# Fitting a minibinder to a LuxR-type domain protein

How can a binder cover exposed hydrophobic side chains when charged and polar ones lie right beside them? That is the problem at this helical site on an HTH LuxR-type domain-containing protein from Bacteroidota, where isoleucines and leucines share the surface with arginines and a histidine.

The target sequence is: MEHLPSYNEEDLLRQLAEGSEAAFTAIFHRYRGRLYHYIFTITASREMAEDTVHDVFLKIWNNREKLADISNMNAYLFRVCHNQAVSGLRRMAKEILILSELRQETIPFLPDADPASQREIRASIQQAVNRLSPQQRQVFLLSRQDGLKHRQIAEKLGVSINTVKTHLGQALRFLREEIGQQYGLQATAIWVIYQFL

The starting binder, 88 residues in two helices, is: SLEYLLREIEQLIKIGERALKLIREEIEELKEKVKEAKEAGSPEAKELENMLKWAKEAEQDVLELLEEEEDIKKKIEKKIEKEKKKNQ

Folding the sequences together gives this model.
């Protein structure tokens, strides 16, 4: 017999804590618009609003068992949404800082690095790029070295825009993790800019 | 370009300022609700006080973000000035 979602929020949260996908869907539809509107109002960015709302509900699902004790779901969602948005904004600001450091005429990614250390880091970046799949590498180089937008890359390679976005996202994630583990956040962002901007 | 990055950090600062405005409006609304609930002896007063506490924490988070962004903006402005000197 089909289990119908409850109008009562306390019942929905209890059902969600028990793993109900129907309760999750009901809560998602109840709150999606409010969260989207909030983020869009402050960022003027459809993409950021969509991404933040997605991340909030992923966090809701992952923490669903603890939600049965929530007395004010709207307040809780606002708090989670705020935390996700600030974390994202802080990450973007740190990336801007690191990118700006690559424009210095001094050593761009290690404040006290000598020339030999710079060569070693550049070699490590090149090795990480070489470890990308051919498709990922091609999309990454066209994007970062040639400055092409996703549509232009899709036209040049004869693939869909979604394929370009997937390959670029996979490439950037791999390279950020590979170099970030070795050199930390500063080296990761410097690698991104040094190679192709 | 550094000028492009300056525009990007300035956009992030504007976003933070809008968020701060919304949070402060919410804080003022919550202060009114807490006052009314305490005067009425309402059991909701405790929950409203918790909401106010969290809103003030959110305000502080955004203020710290804005401070970090302003520092970054200043560093970028310094670098732009240094590049102008070297290109002369």
């Amino acid at each position: 017999m089909e289990h119908l979602p409850s109008y009562n929020e306390e019942d929905l949260l209890r059902q969600l804590a028990e793993g109900s996908e129907a309760a999750f869907t009901a809560i998602f539809h109840r709150y999606r618009g409010r969260l989207y509107h909030y983020i869009f109002t402050i960022t003027a960015s459809r993409e950021m609003a969509e991404d933040t709302v997605h991340d909030v509900f992923l966090k809701i699902w992952n923490n669903r068992e603890k939600l049965a004790d929530i007395s004010n779901m709207n307040a809780y969602l606002f708090r989670v949404c705020h935390n996700q948005a600030v974390s994202g904004l802080r990450r973007m600001a740190k990336e801007i800082l690191i990118l700006s450091e690559l424009r210095q005429e001094t050593i761009p990614f290690l404040p006290d690095a000598d020339p030999a250390s710079q060569r070693e880091i550049r070699a490590s970046i090149q090795q990480a790029v070489n470890r990308l799949s051919p498709q990922q590498r091609q999309v990454f180089l066209l994007s970062r070295q040639d400055g092409l937008k996703h549509r232009q890359i899709a036209e040049k390679l004869g693939v869909s825009i979604n394929t370009v976005k997937t390959h670029l996202g996979q490439a950037l994630r791999f390279l950020r993790e590979e170099i970030g583990q070795q050199y930390g956040l500063q080296a990761t962002a410097i690698w991104v800019i040094y190679q192709f901007l | 370009s550094l000028e492009y990055l300056l525009r990007e950090i300035e956009q992030l600062i504007k976003i933070g300022e809008r968020a701060l405005k919304l949070i402060r409006e919410e804080i003022e609304e919550l202060k009114e609700k807490v006052k009314e609930a305490k005067e009425a002896g309402s059991p909701e007063a405790k929950e409203l006080e918790n909401m106010l506490k969290w809103a003030k924490e959110a305000e502080q988070d955004v203020l710290e973000l804005l401070e970090e962004e302003e520092d970054i903006k200043k560093k970028i402005e310094k670098k732009i000035e240094k590049e102008k000197k070297k290109n002369q």

All structures and outcomes here are model predictions, and none has been checked by experiment. Each candidate carries substitutions in the binder and is compared with the parent sequence, the best design up to that point.

## M51I+K75N

What happens when M51 becomes branched and K75 loses its charge? The candidate scores level with the parent sequence. I51 keeps the methionine's contact with target A75 and adds N72, while position 75 trades a glancing contact with target L97 for one with S100. Neither substitution is kept.

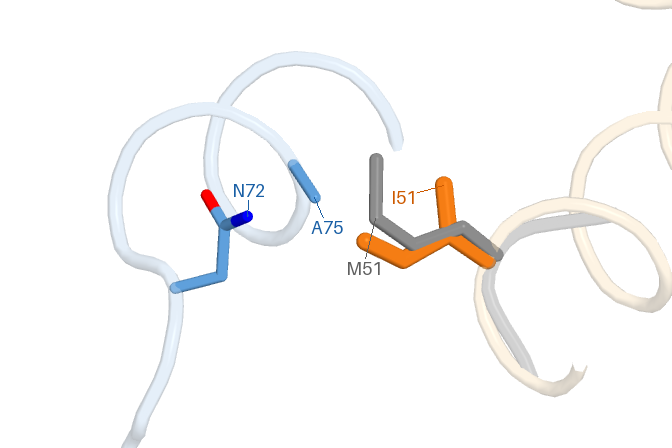
M51I near target N72 and A75, with the old side chain gray, the new one orange and the target's residues blue. Dashes in these pictures mark polar contacts in a single prediction; some don't hold up in repeat predictions, and the text doesn't count them.

## D61G+K79F

How does the second helix take a glycine and an aromatic ring? Predicted affinity decreases sharply. F79 still meets target S100 and Q104 but not E101. G61 only grazes the target, and binder I15 and A19 lose target I42. Glycine tends to destabilize helices, which may contribute, but the pair cannot separate the causes.

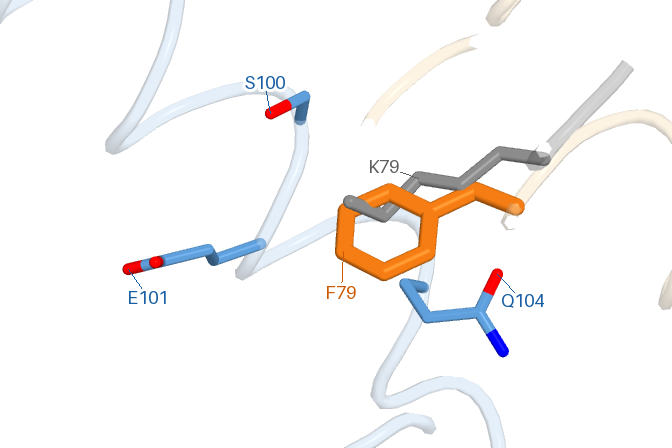
K79F beside target S100, E101 and Q104.

## V62D+E68D

Where do two new aspartates leave the design? The prediction is essentially unchanged, and the parent sequence stays. D68 preserves the salt bridge to target R90, though with less side-chain packing, and D62 hydrogen-bonds to target H82. A shorter acid at 68 appears tolerable, at least in this pairing.

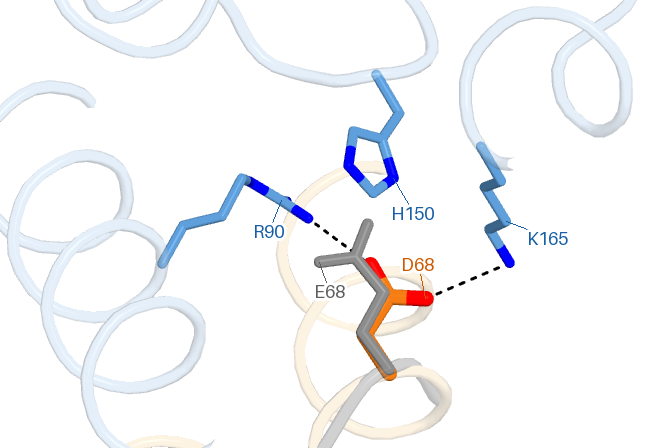
E68D with target R90, H150 and K165, the old binder overlaid on the new pose.

## A58E+E68S

What if an acid appears at 58 and disappears from 68? The result is a large predicted loss, with no reliable binding arrangement. In the parent sequence, A58 rests against target H82 and E68 pairs with target R90. Crowding the histidine or abandoning the arginine could each be responsible.

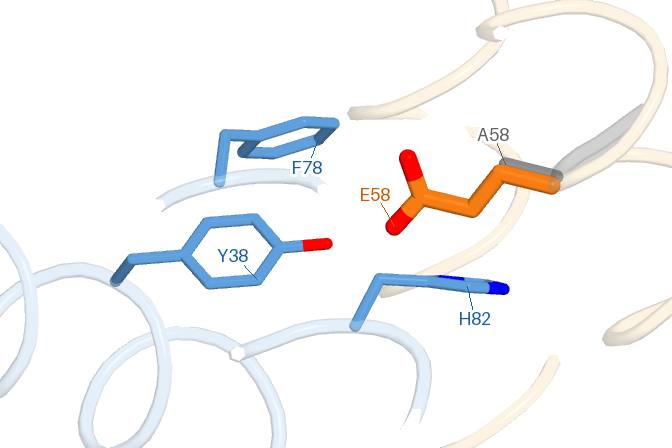
A58E near target Y38, F78 and H82, the variant overlaid on the earlier pose.

## I23E+A58H

How do polar side chains fare near target H82? This candidate scores far below the parent sequence and cannot be placed with confidence. I23 lightly touches target Y38 and H82 before the change, and A58 lies against H82. A charge and a ring may be hard to accommodate there.

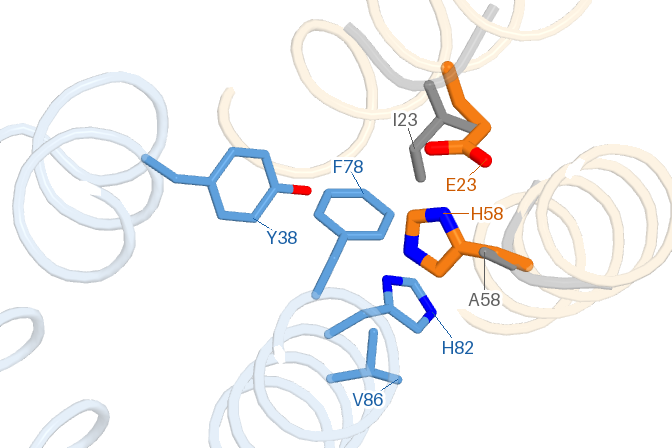
A58H and I23E among target Y38, F78, H82 and V86, the variant overlaid on the earlier pose.

## L5Y+I15K+E47R

What comes of a tyrosine and two positive charges? Predicted affinity decreases steeply. Y5 retains the leucine's contacts with target I96, L99 and S100 and adds R103. K15, however, leaves target I42 and L89 to lie against T43 and A44, and R47 loses the hydrogen bond to target S71. Uncovering those hydrophobic residues is one plausible cost.

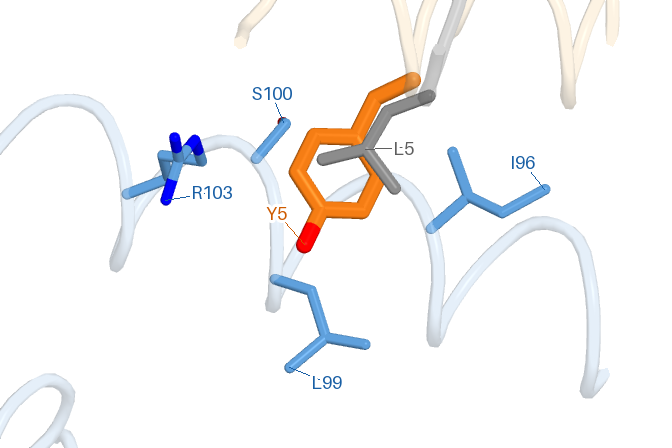
L5Y with target I96, L99, S100 and R103.

## E69L+K86L

Does replacing two charges with leucines matter? The prediction shows neither gain nor loss, so neither is retained. L69 only brushes target A93, and position 86 has no persistent target contact in either form. Added hydrophobicity probably achieves little when so little of it meets the target.

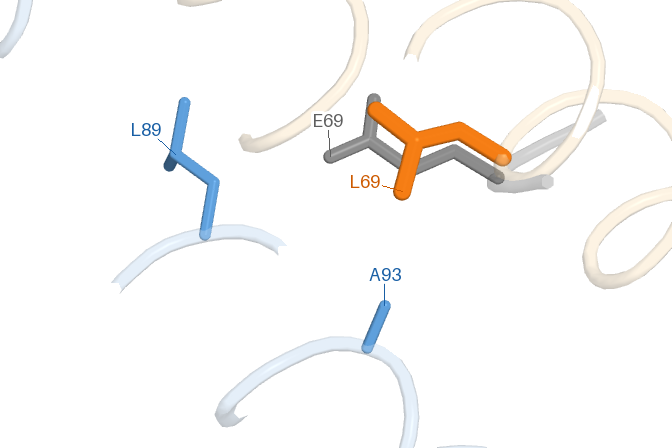
E69L near target L89 and A93.

## I72Y+K86N

What does tyrosine at 72 do alongside asparagine at 86? The candidate comes out behind in the prediction. Y72 keeps the isoleucine's partners, target A93 and L97, and also reaches K94, while N86 stays off the interface. These contacts do not explain the loss, a reminder that touching more need not mean fitting better.

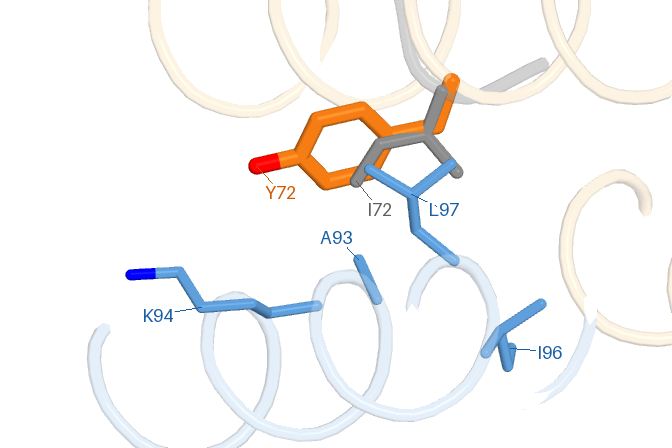
I72Y with target A93, K94, I96 and L97.

## I15L+E47Q+I76S

How do two conservative substitutions combine with a small polar one? They bring a large predicted loss and leave the binding mode unresolved. In the parent sequence, I15 nestles against target I42, T43 and L89, E47 hydrogen-bonds to target S71, and I76 covers target S100. With these separate patches altered together, none can be singled out.

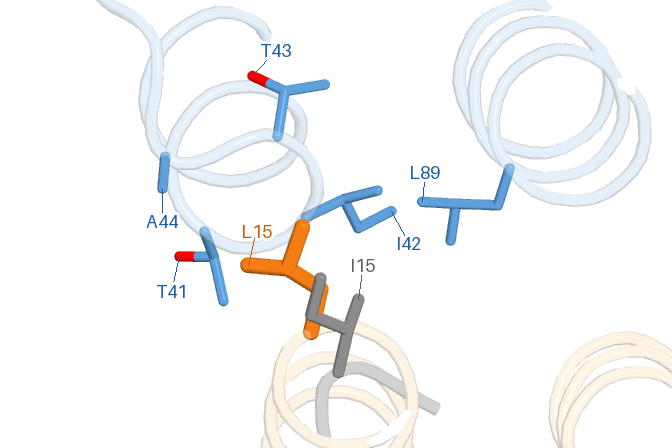
I15L with target T41, I42, T43, A44 and L89.

## E47D+D61G

What follows from trimming one acid and removing another? Predicted affinity decreases. D47 moves its hydrogen bond from target S71 to N72, and G61 makes a backbone hydrogen bond to target R90. Binder I15 loses target I42, as it does in the earlier D61G candidate. That recurrence casts suspicion on the glycine without isolating it.

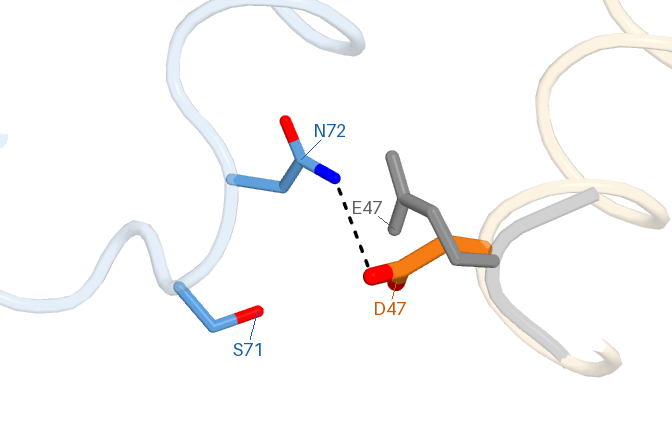
E47D with target S71 and N72, the old binder overlaid on the new pose.

## I9T+A58L

What if hydrophobic bulk leaves position 9 and arrives at 58? The candidate falls far behind in the prediction, with no dependable placement. I9 normally lies against target A93 and I96, which threonine may cover poorly. Acidic, aromatic and aliphatic replacements of A58 now all accompany large losses, suggesting limited room beside target H82, although each comes with another substitution.

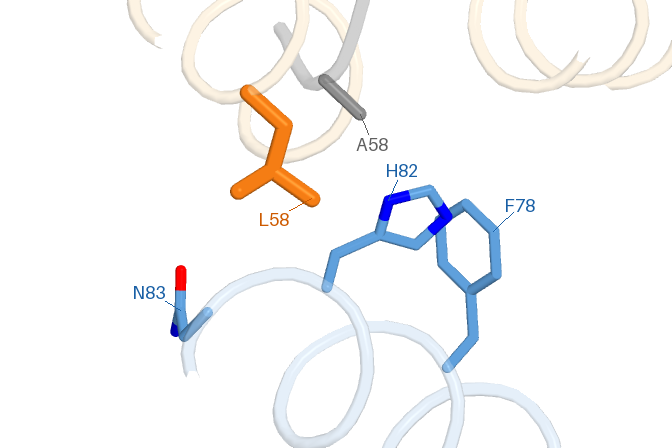
A58L near target F78, H82 and N83.

## I15A+E64D

How does the binder respond to shorter side chains at 15 and 64? Predicted affinity increases, and this becomes the parent sequence. A15 gives up target T43 but keeps I42 and L89, while D64, like the glutamate, only grazes target R90. Binder R18 gains a hydrogen bond to the target T41 backbone, and D61 gains a salt bridge to R90. Alanine may let the helix settle more comfortably, though the credit belongs to the pair.

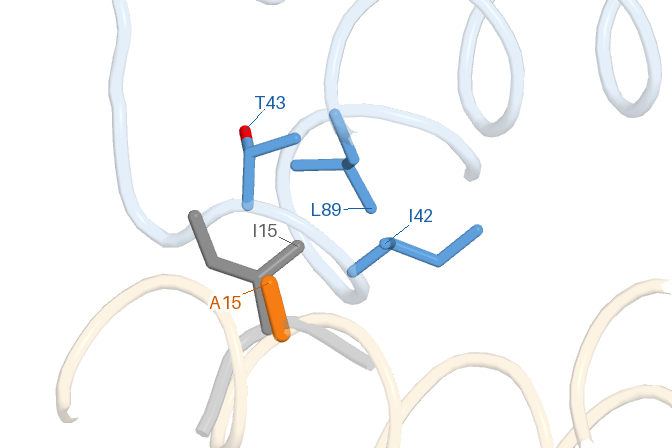
I15A with target I42, T43 and L89.

## L5T+K33A+E69L

What do threonine, alanine and leucine do at these positions? The prediction drops far below the new parent sequence. L5 sits firmly against target I96, L99 and S100, whereas T5 only skims that area, and binder I9 loses I96 too. Position 33 is off the interface and E69L appears earlier in a neutral candidate, so L5T is the likeliest cause.

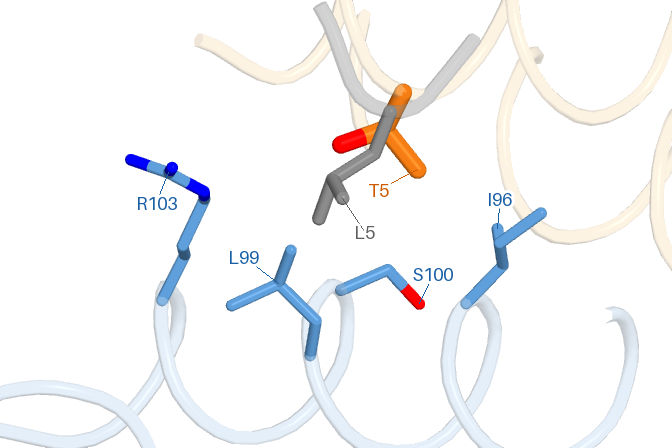
L5T with target I96, L99, S100 and R103.

## L5K+E68L

What happens when one leucine becomes charged and one acid becomes leucine? There is a large predicted loss, and the binder shifts position. K5 still touches target I96 and L99, but L68 cannot form the salt bridge to target R90. Binder L12 also loses target M92 and A93. Each substitution plausibly mismatches its surroundings.

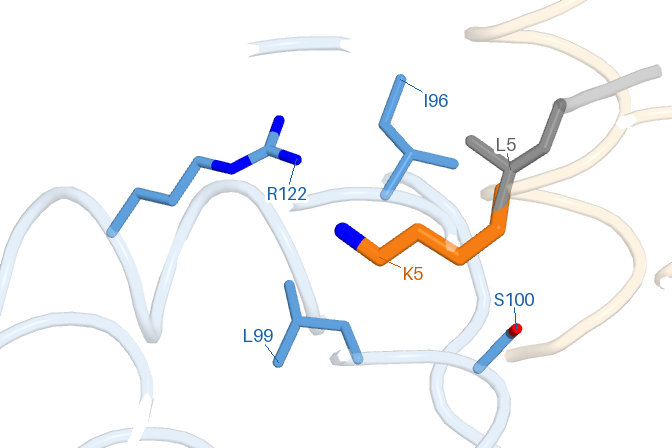
L5K with target I96, L99, S100 and R122.

## M51Q+W54E+K79F

How does the design fare with polar residues at 51 and 54 and phenylalanine at 79? It comes out ahead in the prediction and becomes the parent sequence. M51's packing against target A75 and W54's against target R79 and H82 give way to light contacts. Binder I23 now meets H82 and E26 forms a salt bridge to R79, perhaps using space the tryptophan vacates. F79 spans target S100, E101 and Q104, where lysine reaches only Q104. Since K79F also appears in a large loss, it cannot simply take the credit.

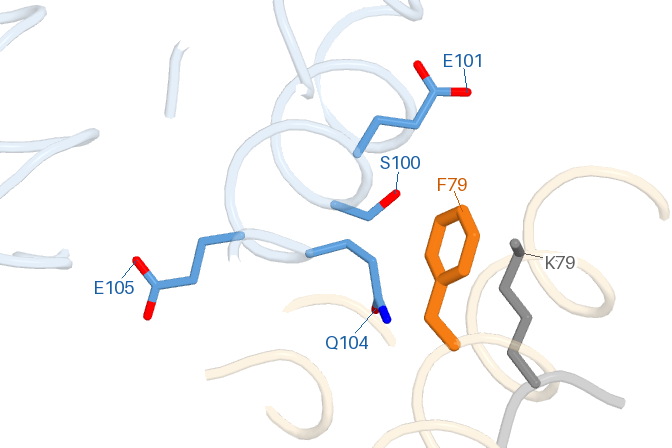
K79F with target S100, E101, Q104 and E105.

## A19M+L65I+I76M

What comes of exchanging three hydrophobic side chains for others? Predicted affinity decreases greatly, and no trustworthy complex emerges. In the parent sequence, A19 faces target I42, L65 lies across target V86, L89 and R90, and I76 meets target S100. Shape probably matters here as well as hydrophobicity, but the responsible position is unknown.

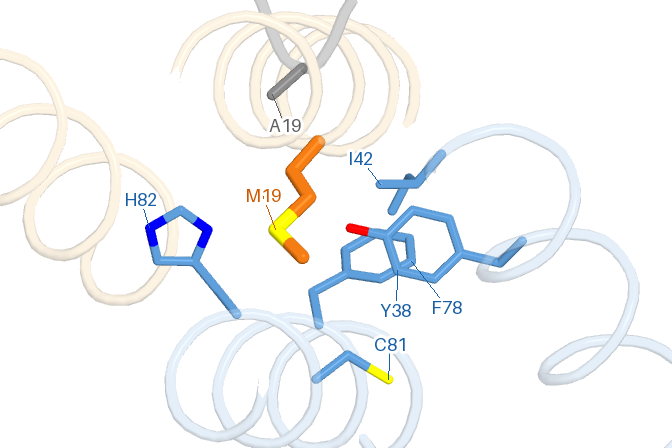
A19M among target Y38, I42, F78, C81 and H82.

## E54K+E68R+K82R

What is the effect of reversing two charges and swapping lysine for arginine? The candidate scores far below the parent sequence, with its placement uncertain. E54 sits near target R79 and E68 pairs with target R90, so both reversals could introduce repulsion. K82 only brushes target Q104, making its replacement a less obvious cause.

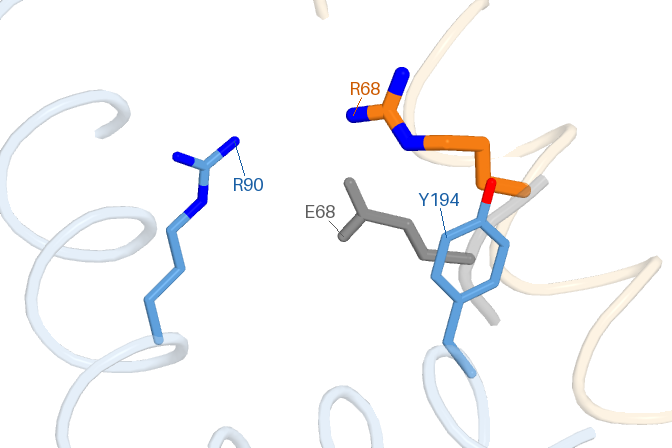
E68R with target R90 and Y194.

## I9L+L22Y+E26V

How does the first helix handle leucine, tyrosine and valine here? The outcome is a large predicted loss. L9 keeps target I96 but loses A93. Y22 touches only target Y38, where leucine also covers T41 and I42, and V26 forfeits the salt bridge to target R79. Any of these lost contacts may contribute.

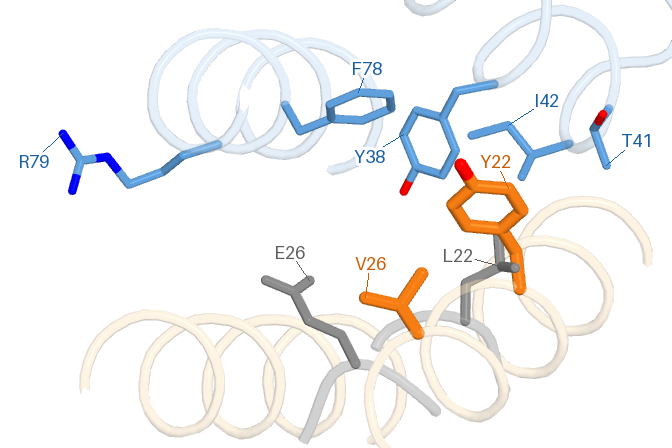
L22Y and E26V with target Y38, T41, I42, F78 and R79.

## The resulting design

The best design carries I15A+E64D+M51Q+W54E+K79F. It scores far above the start in the prediction, and its interface is modelled with confidence.

Its sequence is: SLEYLLREIEQLIKAGERALKLIREEIEELKEKVKEAKEAGSPEAKELENQLKEAKEAEQDVLDLLEEEEDIKKKIEKFIEKEKKKNQ

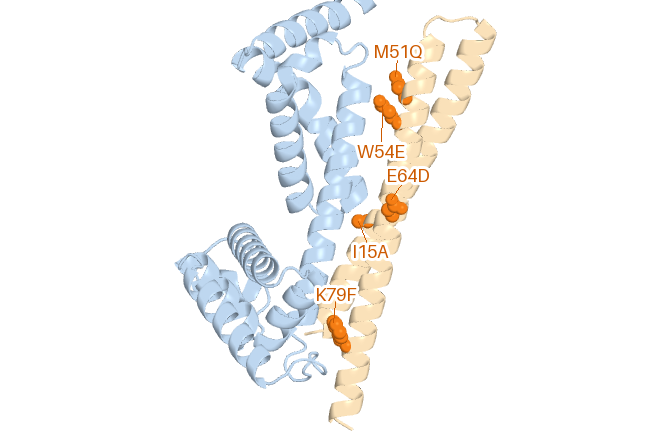
The whole final complex, with the target pale blue, the binder pale orange and side chains that differ from the start as orange spheres.

## What this target wants from a binder

The predictions favor aliphatic side chains along the target helix running from V86 to S100, supplied by binder L5, I9, L12, L65, I72 and I76. Around target I42, they favor small A15 and A19 alongside L22, with R18 hydrogen-bonding to the target backbone. Binder I23 meets target H82, and F79 lies over target S100, E101 and Q104.

They also favor acids facing the target's arginines: binder E26 for R79, and D61 and E68 for R90. Positions 51 and 54 can be polar.

The changes to avoid, judging from predictions on combined substitutions, are enlarging A58, placing glycine at 61, removing the acid at 68, and disturbing the close hydrophobic fit at 5, 9 and 22.